Shaping a minibinder against a calcineurin B-like protein

Target, a calcineurin B-like protein from flowering plants: MGCVFVKQVKHTPGYEDPVVLASETAFTVSEVEVLYELFKKISHLIIKDGLIHKEEFQLALFKNSNRHNLFADRVFDLFDVKRNGVIEFGEFVRSLSVFHPNTQQEEKIRFVFRLYDLRSTGYIEKEELKEMVIALLSESDLCLSDDVVEIIVDQTFKLADSNDDGRIDPVEWKDFVKKNPSLLKNMTLPYLK

Starting binder, 63 residues: MENIVIVAMAYGMENLSIRFQFLWLIVAGDEDEEELDKEVEEILEERKKEFKEIVEELVKELQ

This is the structural model for those sequences.
Amino acid sequence: MGCVFVKQVKHTPGYEDPVVLASETAFTVSEVEVLYELFKKISHLIIKDGLIHKEEFQLALFKNSNRHNLFADRVFDLFDVKRNGVIEFGEFVRSLSVFHPNTQQEEKIRFVFRLYDLRSTGYIEKEELKEMVIALLSESDLCLSDDVVEIIVDQTFKLADSNDDGRIDPVEWKDFVKKNPSLLKNMTLPYLK
Amino acid sequence: MENIVIVAMAYGMENLSIRFQFLWLIVAGDEDEEELDKEVEEILEERKKEFKEIVEELVKELQ
């Protein structure tokens, strides 16, 4: 039982015990340990300070560290829970747990709501939905006229905005997503299942 | 009747999940990182093609 060489305490700044993270998420301890290896790999892509910077995150996930992309920016912003410009290990694990197959549907619904609530007002506003739809389409080299985008956004609001106030609150969003379950179907890490 | 906004949102979330799965397999698995990378790129390109076709068809219905 050699215990001296096990003492590698130089973990990333803000490291959290995998046992604690597993108790707070749907991940097992073993899975959190795999996530720490992934976290280290991403955090060393560009800046080797043991934290995931936006550029490293976007390089790892989108293979394009130099392209500004509204969707990629929003994903980073949601992972950066502390709003300090970096993703720490605990934030990485907790945010990724939303994609775990056993994570409650309610958590997935809230995550997607926050993703599209671009200005953090507590509502998905029509302009925000328009901005995100344009960004998603342009990622696939699709450009629709402004008139067409307005039509599809208006149609969506008719379905989701039940009190007709021009913005979608979390309750309206939950109801809308439950009527359109394909939206969350692929929000899962299939390998983990 | 499909809603283009729902289709676009689902596409974005699906692609994100695929990218996380790829990263997971690189770290947890034993290898062929280059082969996995090639496989994931092929999957994403095929999904992009499918997404474009669906959106283009739905836009025609808005005529």

The binder's first helix lies along a largely hydrophobic target surface that includes Val34, Leu61, Phe79, Phe99 and Val112. Its second helix meets the target from Leu137 to Ile151. Every structure here is a model, and every binding verdict is a prediction drawn from the modeled interface, not a measurement. Each round changes binder residues in the incumbent, the best design so far.

Round 1. What does Phe20Trp + Leu25His do to the starting design? Prediction: affinity stays about level, and the start remains the incumbent. On the first helix, Trp20 keeps phenylalanine's contacts with target Phe57, Leu61, Phe79 and Leu96 and adds Phe92, Phe99 and Leu189. His25 only grazes target Tyr191, which leucine rests against. The pocket seems to have room for a larger ring, though the pair gains nothing.

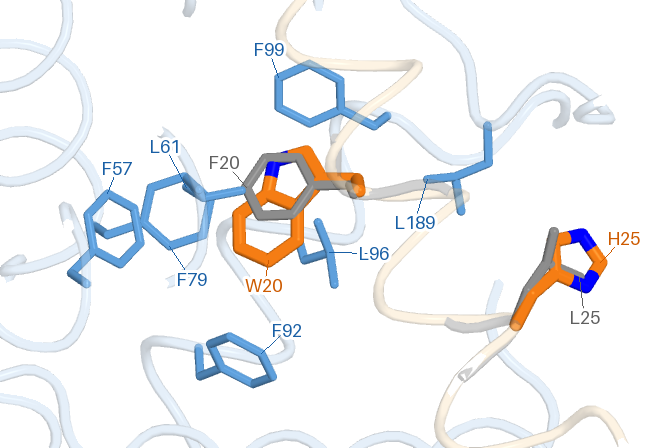
Phe20Trp + Leu25His with target Phe57, Leu61, Phe79 and Leu96; old side chains are gray, new ones orange and target residues blue. Dashes in these pictures mark polar contacts in a single prediction; a bond that most other predictions lack is treated as absent in the text.

Round 2. How does Met13Ile + Phe20Met fare? Prediction: it scores about even with the incumbent and is set aside. Branched Ile13 keeps target Val112 and Met187 but falls short of Phe71, Phe99 and Phe111, while Met20 lets go of target Phe57. Both replacements are hydrophobic, which may be why the thinner packing is tolerated.

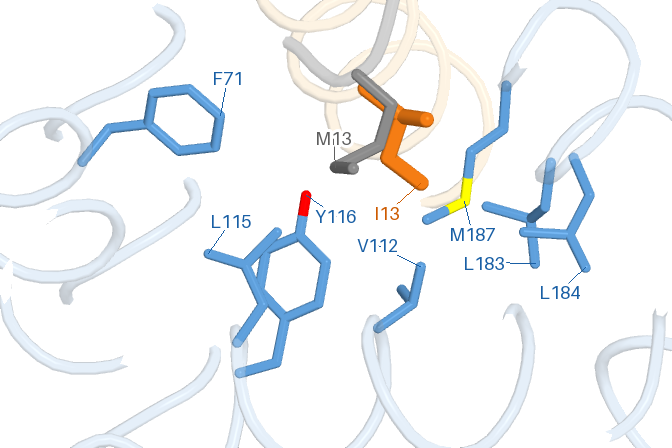
Met13Ile with target Phe71, Val112 and Met187.

Round 3. Does Leu25Ile + Lys48Tyr alter binding? Prediction: hardly, so the incumbent stays. Ile25 loses target Tyr191. On the second helix, Tyr48 trades lysine's salt bridge with target Asp141 for hydrogen bonds to that residue and the Ser140 backbone. One polar arrangement plausibly substitutes for another.

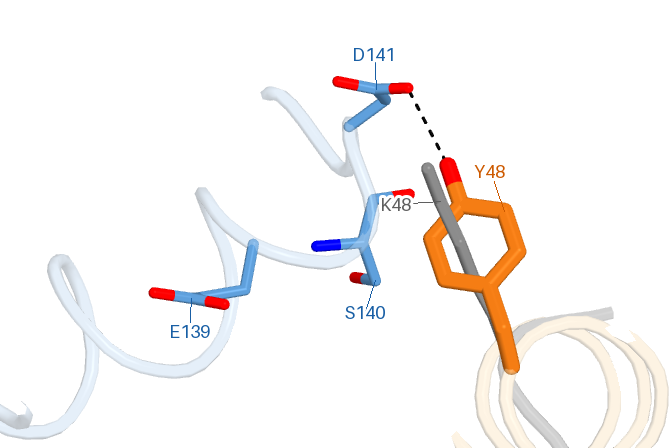
Lys48Tyr with target Ser140 and Asp141.

Round 4. What follows from Ile6Ser + Gln21Glu? Prediction: the complex is about as stable, and neither change is kept. Ser6, though small and polar, still meets target Phe176 and Asn180. Glu21 lies against target Pro190 and Tyr191 as glutamine does, with no salt bridge to make use of its charge.

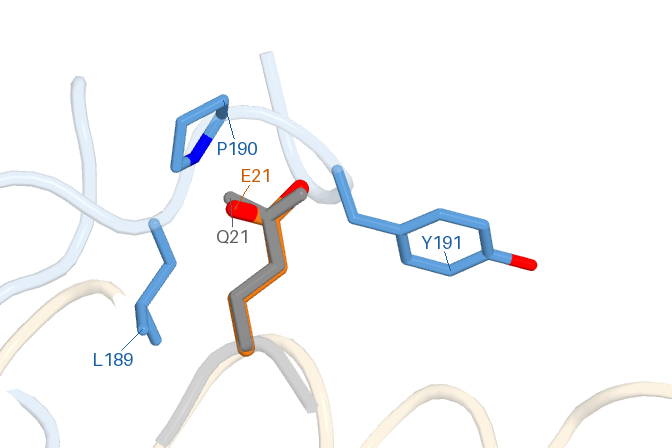
Gln21Glu with target Pro190 and Tyr191.

Round 5. Where does Arg19Ile + Trp24Tyr leave the design? Prediction: affinity rises, and this becomes the incumbent. Ile19 gives up arginine's hydrogen bond to the target Leu61 backbone but stays against Leu61 and Phe62. Tyr24 keeps target Val34, Leu35 and Leu192 while releasing Glu31 and Tyr191, and binder Ala28 now reaches Val34. Removing a charge from nonpolar surroundings may help, as may a smaller ring, but neither change is tested alone.

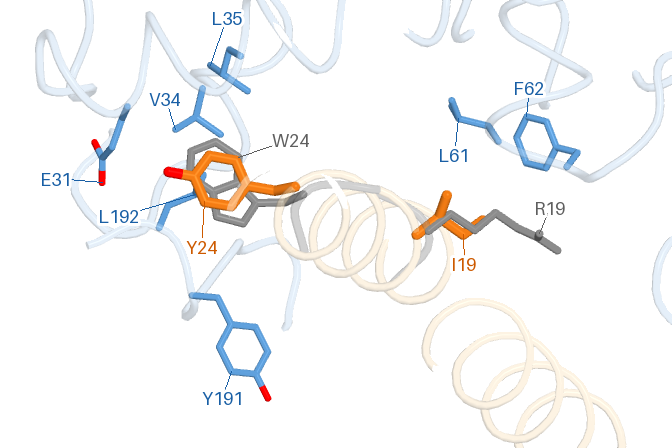
Arg19Ile + Trp24Tyr with target Val34, Leu35, Leu61, Phe62 and Leu192.

Round 6. What is the effect of Glu33Leu + Gln63Ile? Prediction: the pair destabilizes the complex and is dropped. Glu33, on the second helix, forms a salt bridge with target Lys41, whereas leucine finds no lasting partner. At the binder's end, Ile63 loses glutamine's faint touch on target Val148. The missing charge pair is the likelier cause.

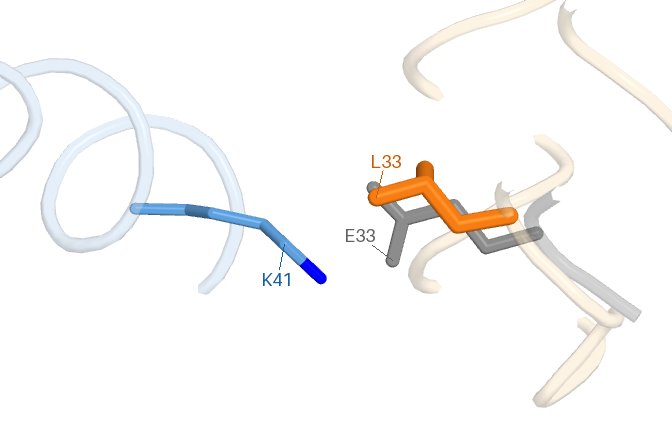
Glu33Leu with target Lys41.

Round 7. How does Ile19Met + Tyr24His compare with the incumbent? Prediction: it scores below it and is discarded. Met19 keeps target Leu61 but shifts from Phe62 to Lys63. His24 holds only target Leu192, leaving Val34 and Leu35. A smaller, more polar ring probably covers this hydrophobic patch poorly, although methionine may share the blame.

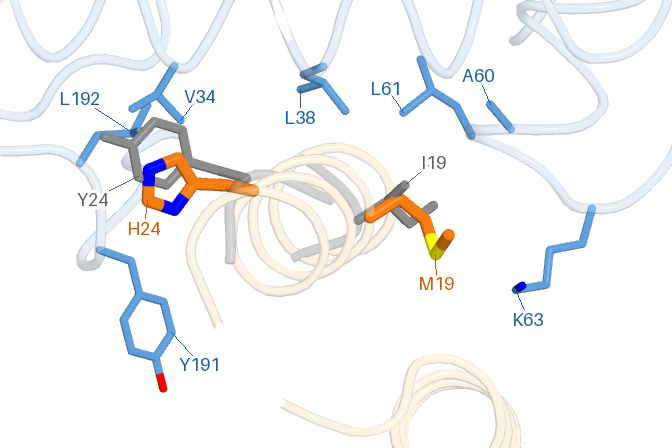
Ile19Met + Tyr24His with target Val34, Leu61, Lys63 and Leu192.

Round 8. What happens with Leu23Pro + Glu41Gln? Prediction: affinity falls sharply, and the incumbent stands. Pro23 still touches target Leu38, and Gln41 brushes target Lys63 where glutamate has no regular contact. Proline lacks the amide hydrogen a helix needs, so it may distort the main binding helix. That would fit binder Met13, Glu14 and Tyr24 losing target Phe71, Asn186 and Leu35, respectively.

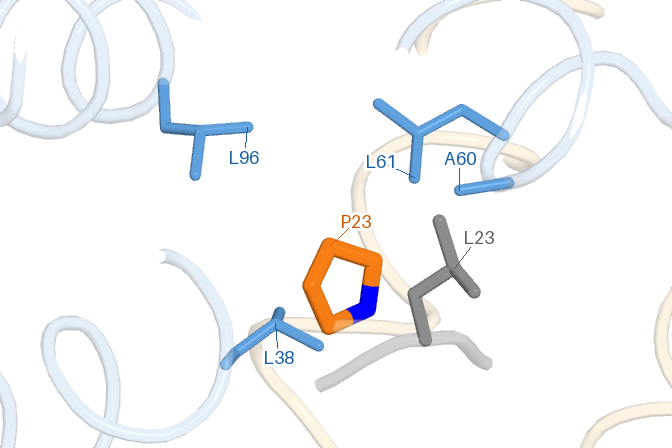
Leu23Pro with target Leu38, Ala60 and Leu61.

Round 9. What comes of Ser17Lys + Tyr24Ile? Prediction: a weaker binder is expected, so neither change carries forward. Lys17 lies against target Asn186 and Thr188 without serine's hydrogen bonds to their backbone. Ile24 keeps target Leu35 and Leu192 but misses Val34. Either loss could matter, and hydrophobicity alone may not be enough at position 24.

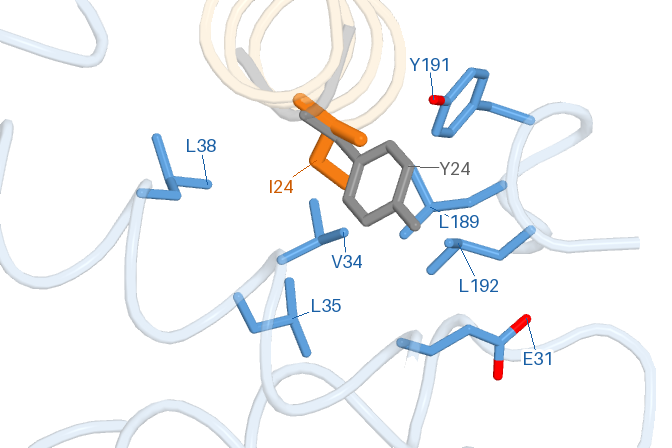
Tyr24Ile with target Val34, Leu35 and Leu192.

Round 10. And Ser17Ala + Tyr24Arg? Prediction: this design scores below the incumbent and is not kept. Ala17 replaces serine's hydrogen bonds with nonpolar contact to target Phe99 and Thr188. Arg24 reaches target Leu35 and Leu192, but both it and binder Ala28 lose Val34. A flexible, charged chain seems a poor substitute for a ring here.

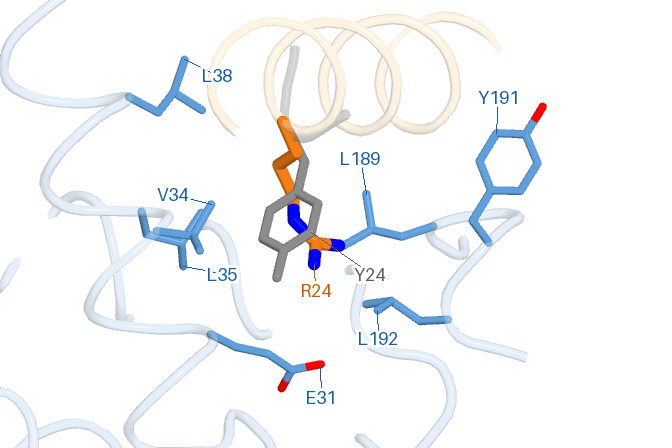
Tyr24Arg with target Val34, Leu35 and Leu192.

Round 11. Does Ile19Val + Leu25Trp shift the balance? Prediction: affinity is essentially unchanged, as is the incumbent. The shorter Val19 keeps target Leu61 and loses Phe62, while Trp25 rests on target Tyr191 as leucine does. With histidine and isoleucine also tolerated in their pairs, position 25 appears undemanding.

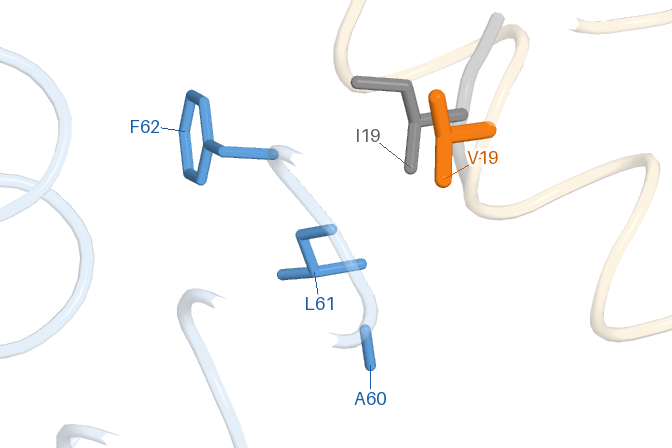
Ile19Val with target Leu61 and Phe62.

Round 12. What does Met9Val + Lys52Trp bring? Prediction: it roughly ties with the incumbent and is passed over. Val9 keeps target Tyr116 and Leu183, exchanging Trp173 for Val112 and Leu136. On the second helix, Trp52 stays against target Leu142 and hydrogen-bonds to the Ser140 backbone. Binder Glu14 loses its bond to target Asn186, so gains and losses may cancel.

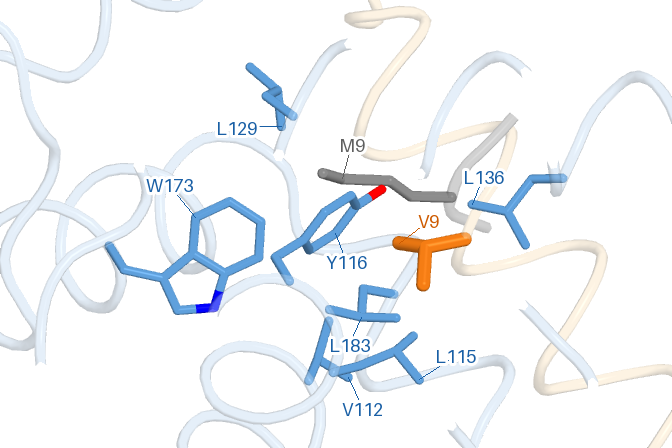
Met9Val with target Val112, Tyr116, Leu136 and Trp173.

Round 13. How does the complex respond to Ala28Ile + Leu62His? Prediction: it is destabilized, and both changes are left behind. Ile28 adds target Tyr191 to alanine's contact with Val34. His62 hydrogen-bonds to target Gln155, where leucine only skims Val148, Ile152 and Gln155. These apparent gains do not explain the decline.

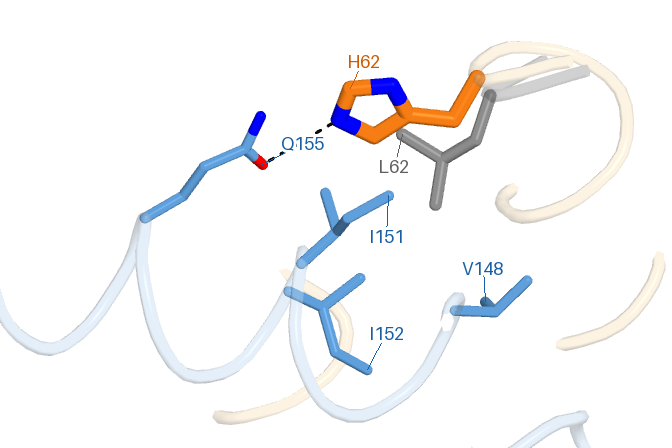
Leu62His with target Val148, Ile152 and Gln155.

Round 14. What about Ser17Ala + Glu56Leu? Prediction: it scores level with the incumbent, which stays. Ala17 again loses serine's hydrogen bonds and settles against target Phe99, while Leu56 meets target Leu142 just as glutamate does. Unless leucine is compensating, those bonds are dispensable, which points to Tyr24Arg as the main cost in round 10.

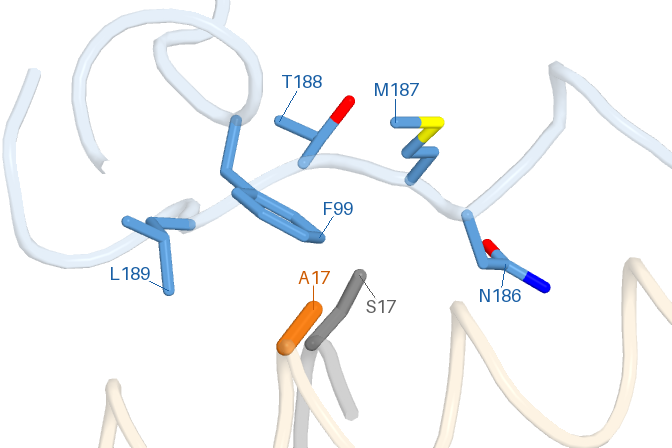
Ser17Ala with target Phe99, Asn186 and Thr188.

Round 15. What does Val5Ala + Met13Leu do? Prediction: a stronger binder is expected, and it becomes the incumbent. Ala5 gives up valine's packing on target Leu129, Val133, Ile152 and Thr156 and makes a backbone hydrogen bond to Tyr116. Leu13 keeps only target Val112 and Met187, while binder Met9 picks up Phe71 and Val112. The helix may seat differently, but the cause is uncertain: Ile13 has the same partners in round 2, and the Tyr116 bond appears in rounds 3 and 12, all without predicted gain.

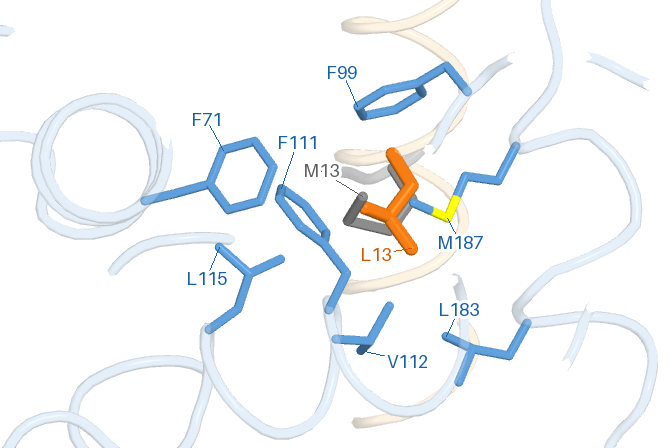
Met13Leu with target Phe71, Phe99, Val112 and Met187.

The best design overall carries Val5Ala + Met13Leu + Arg19Ile + Trp24Tyr and scores above the start, with a confidently modeled interface.

Final binder: MENIAIVAMAYGLENLSIIFQFLYLIVAGDEDEEELDKEVEEILEERKKEFKEIVEELVKELQ

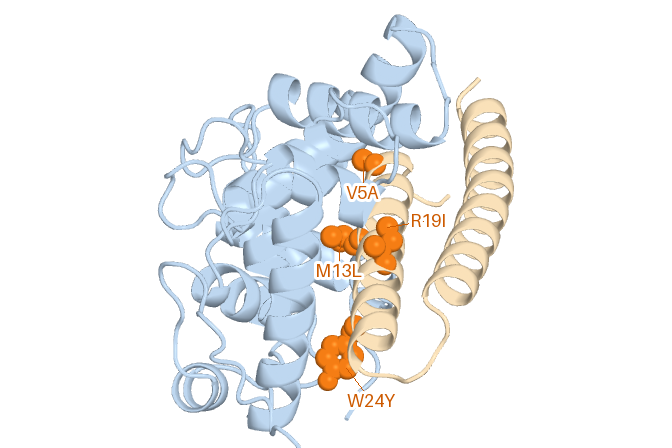
The final complex, target in pale blue and binder in pale orange, with side chains that differ from the start as orange spheres.

What does this target want from a binder? The predictions favor an unbroken first helix with a hydrophobic face. Binder Met9 and Leu13 cover the region around target Val112, Leu16 and Phe20 occupy the surface lined by Leu61, Phe79 and Phe99, and Leu23 meets Leu38. Positions 9, 13 and 20 accept other hydrophobic shapes. The favored pairs are small Ala5 with Leu13, and branched, nonpolar Ile19 with aromatic Tyr24, whose ring spans target Val34, Leu35 and Leu192.

On the second helix, binder Phe51, Val55 and Val59 supply nonpolar cover from target Leu137 to Val148, though they go untested. An acidic residue at binder position 33, facing target Lys41, looks worth keeping, while positions 25, 48, 52 and 56 appear permissive. Judging from paired changes, the predictions argue most strongly against proline in the first helix, and also against histidine, isoleucine or arginine at 24 and against Ala28Ile + Leu62His. Extra contacts alone are no sign of higher predicted affinity.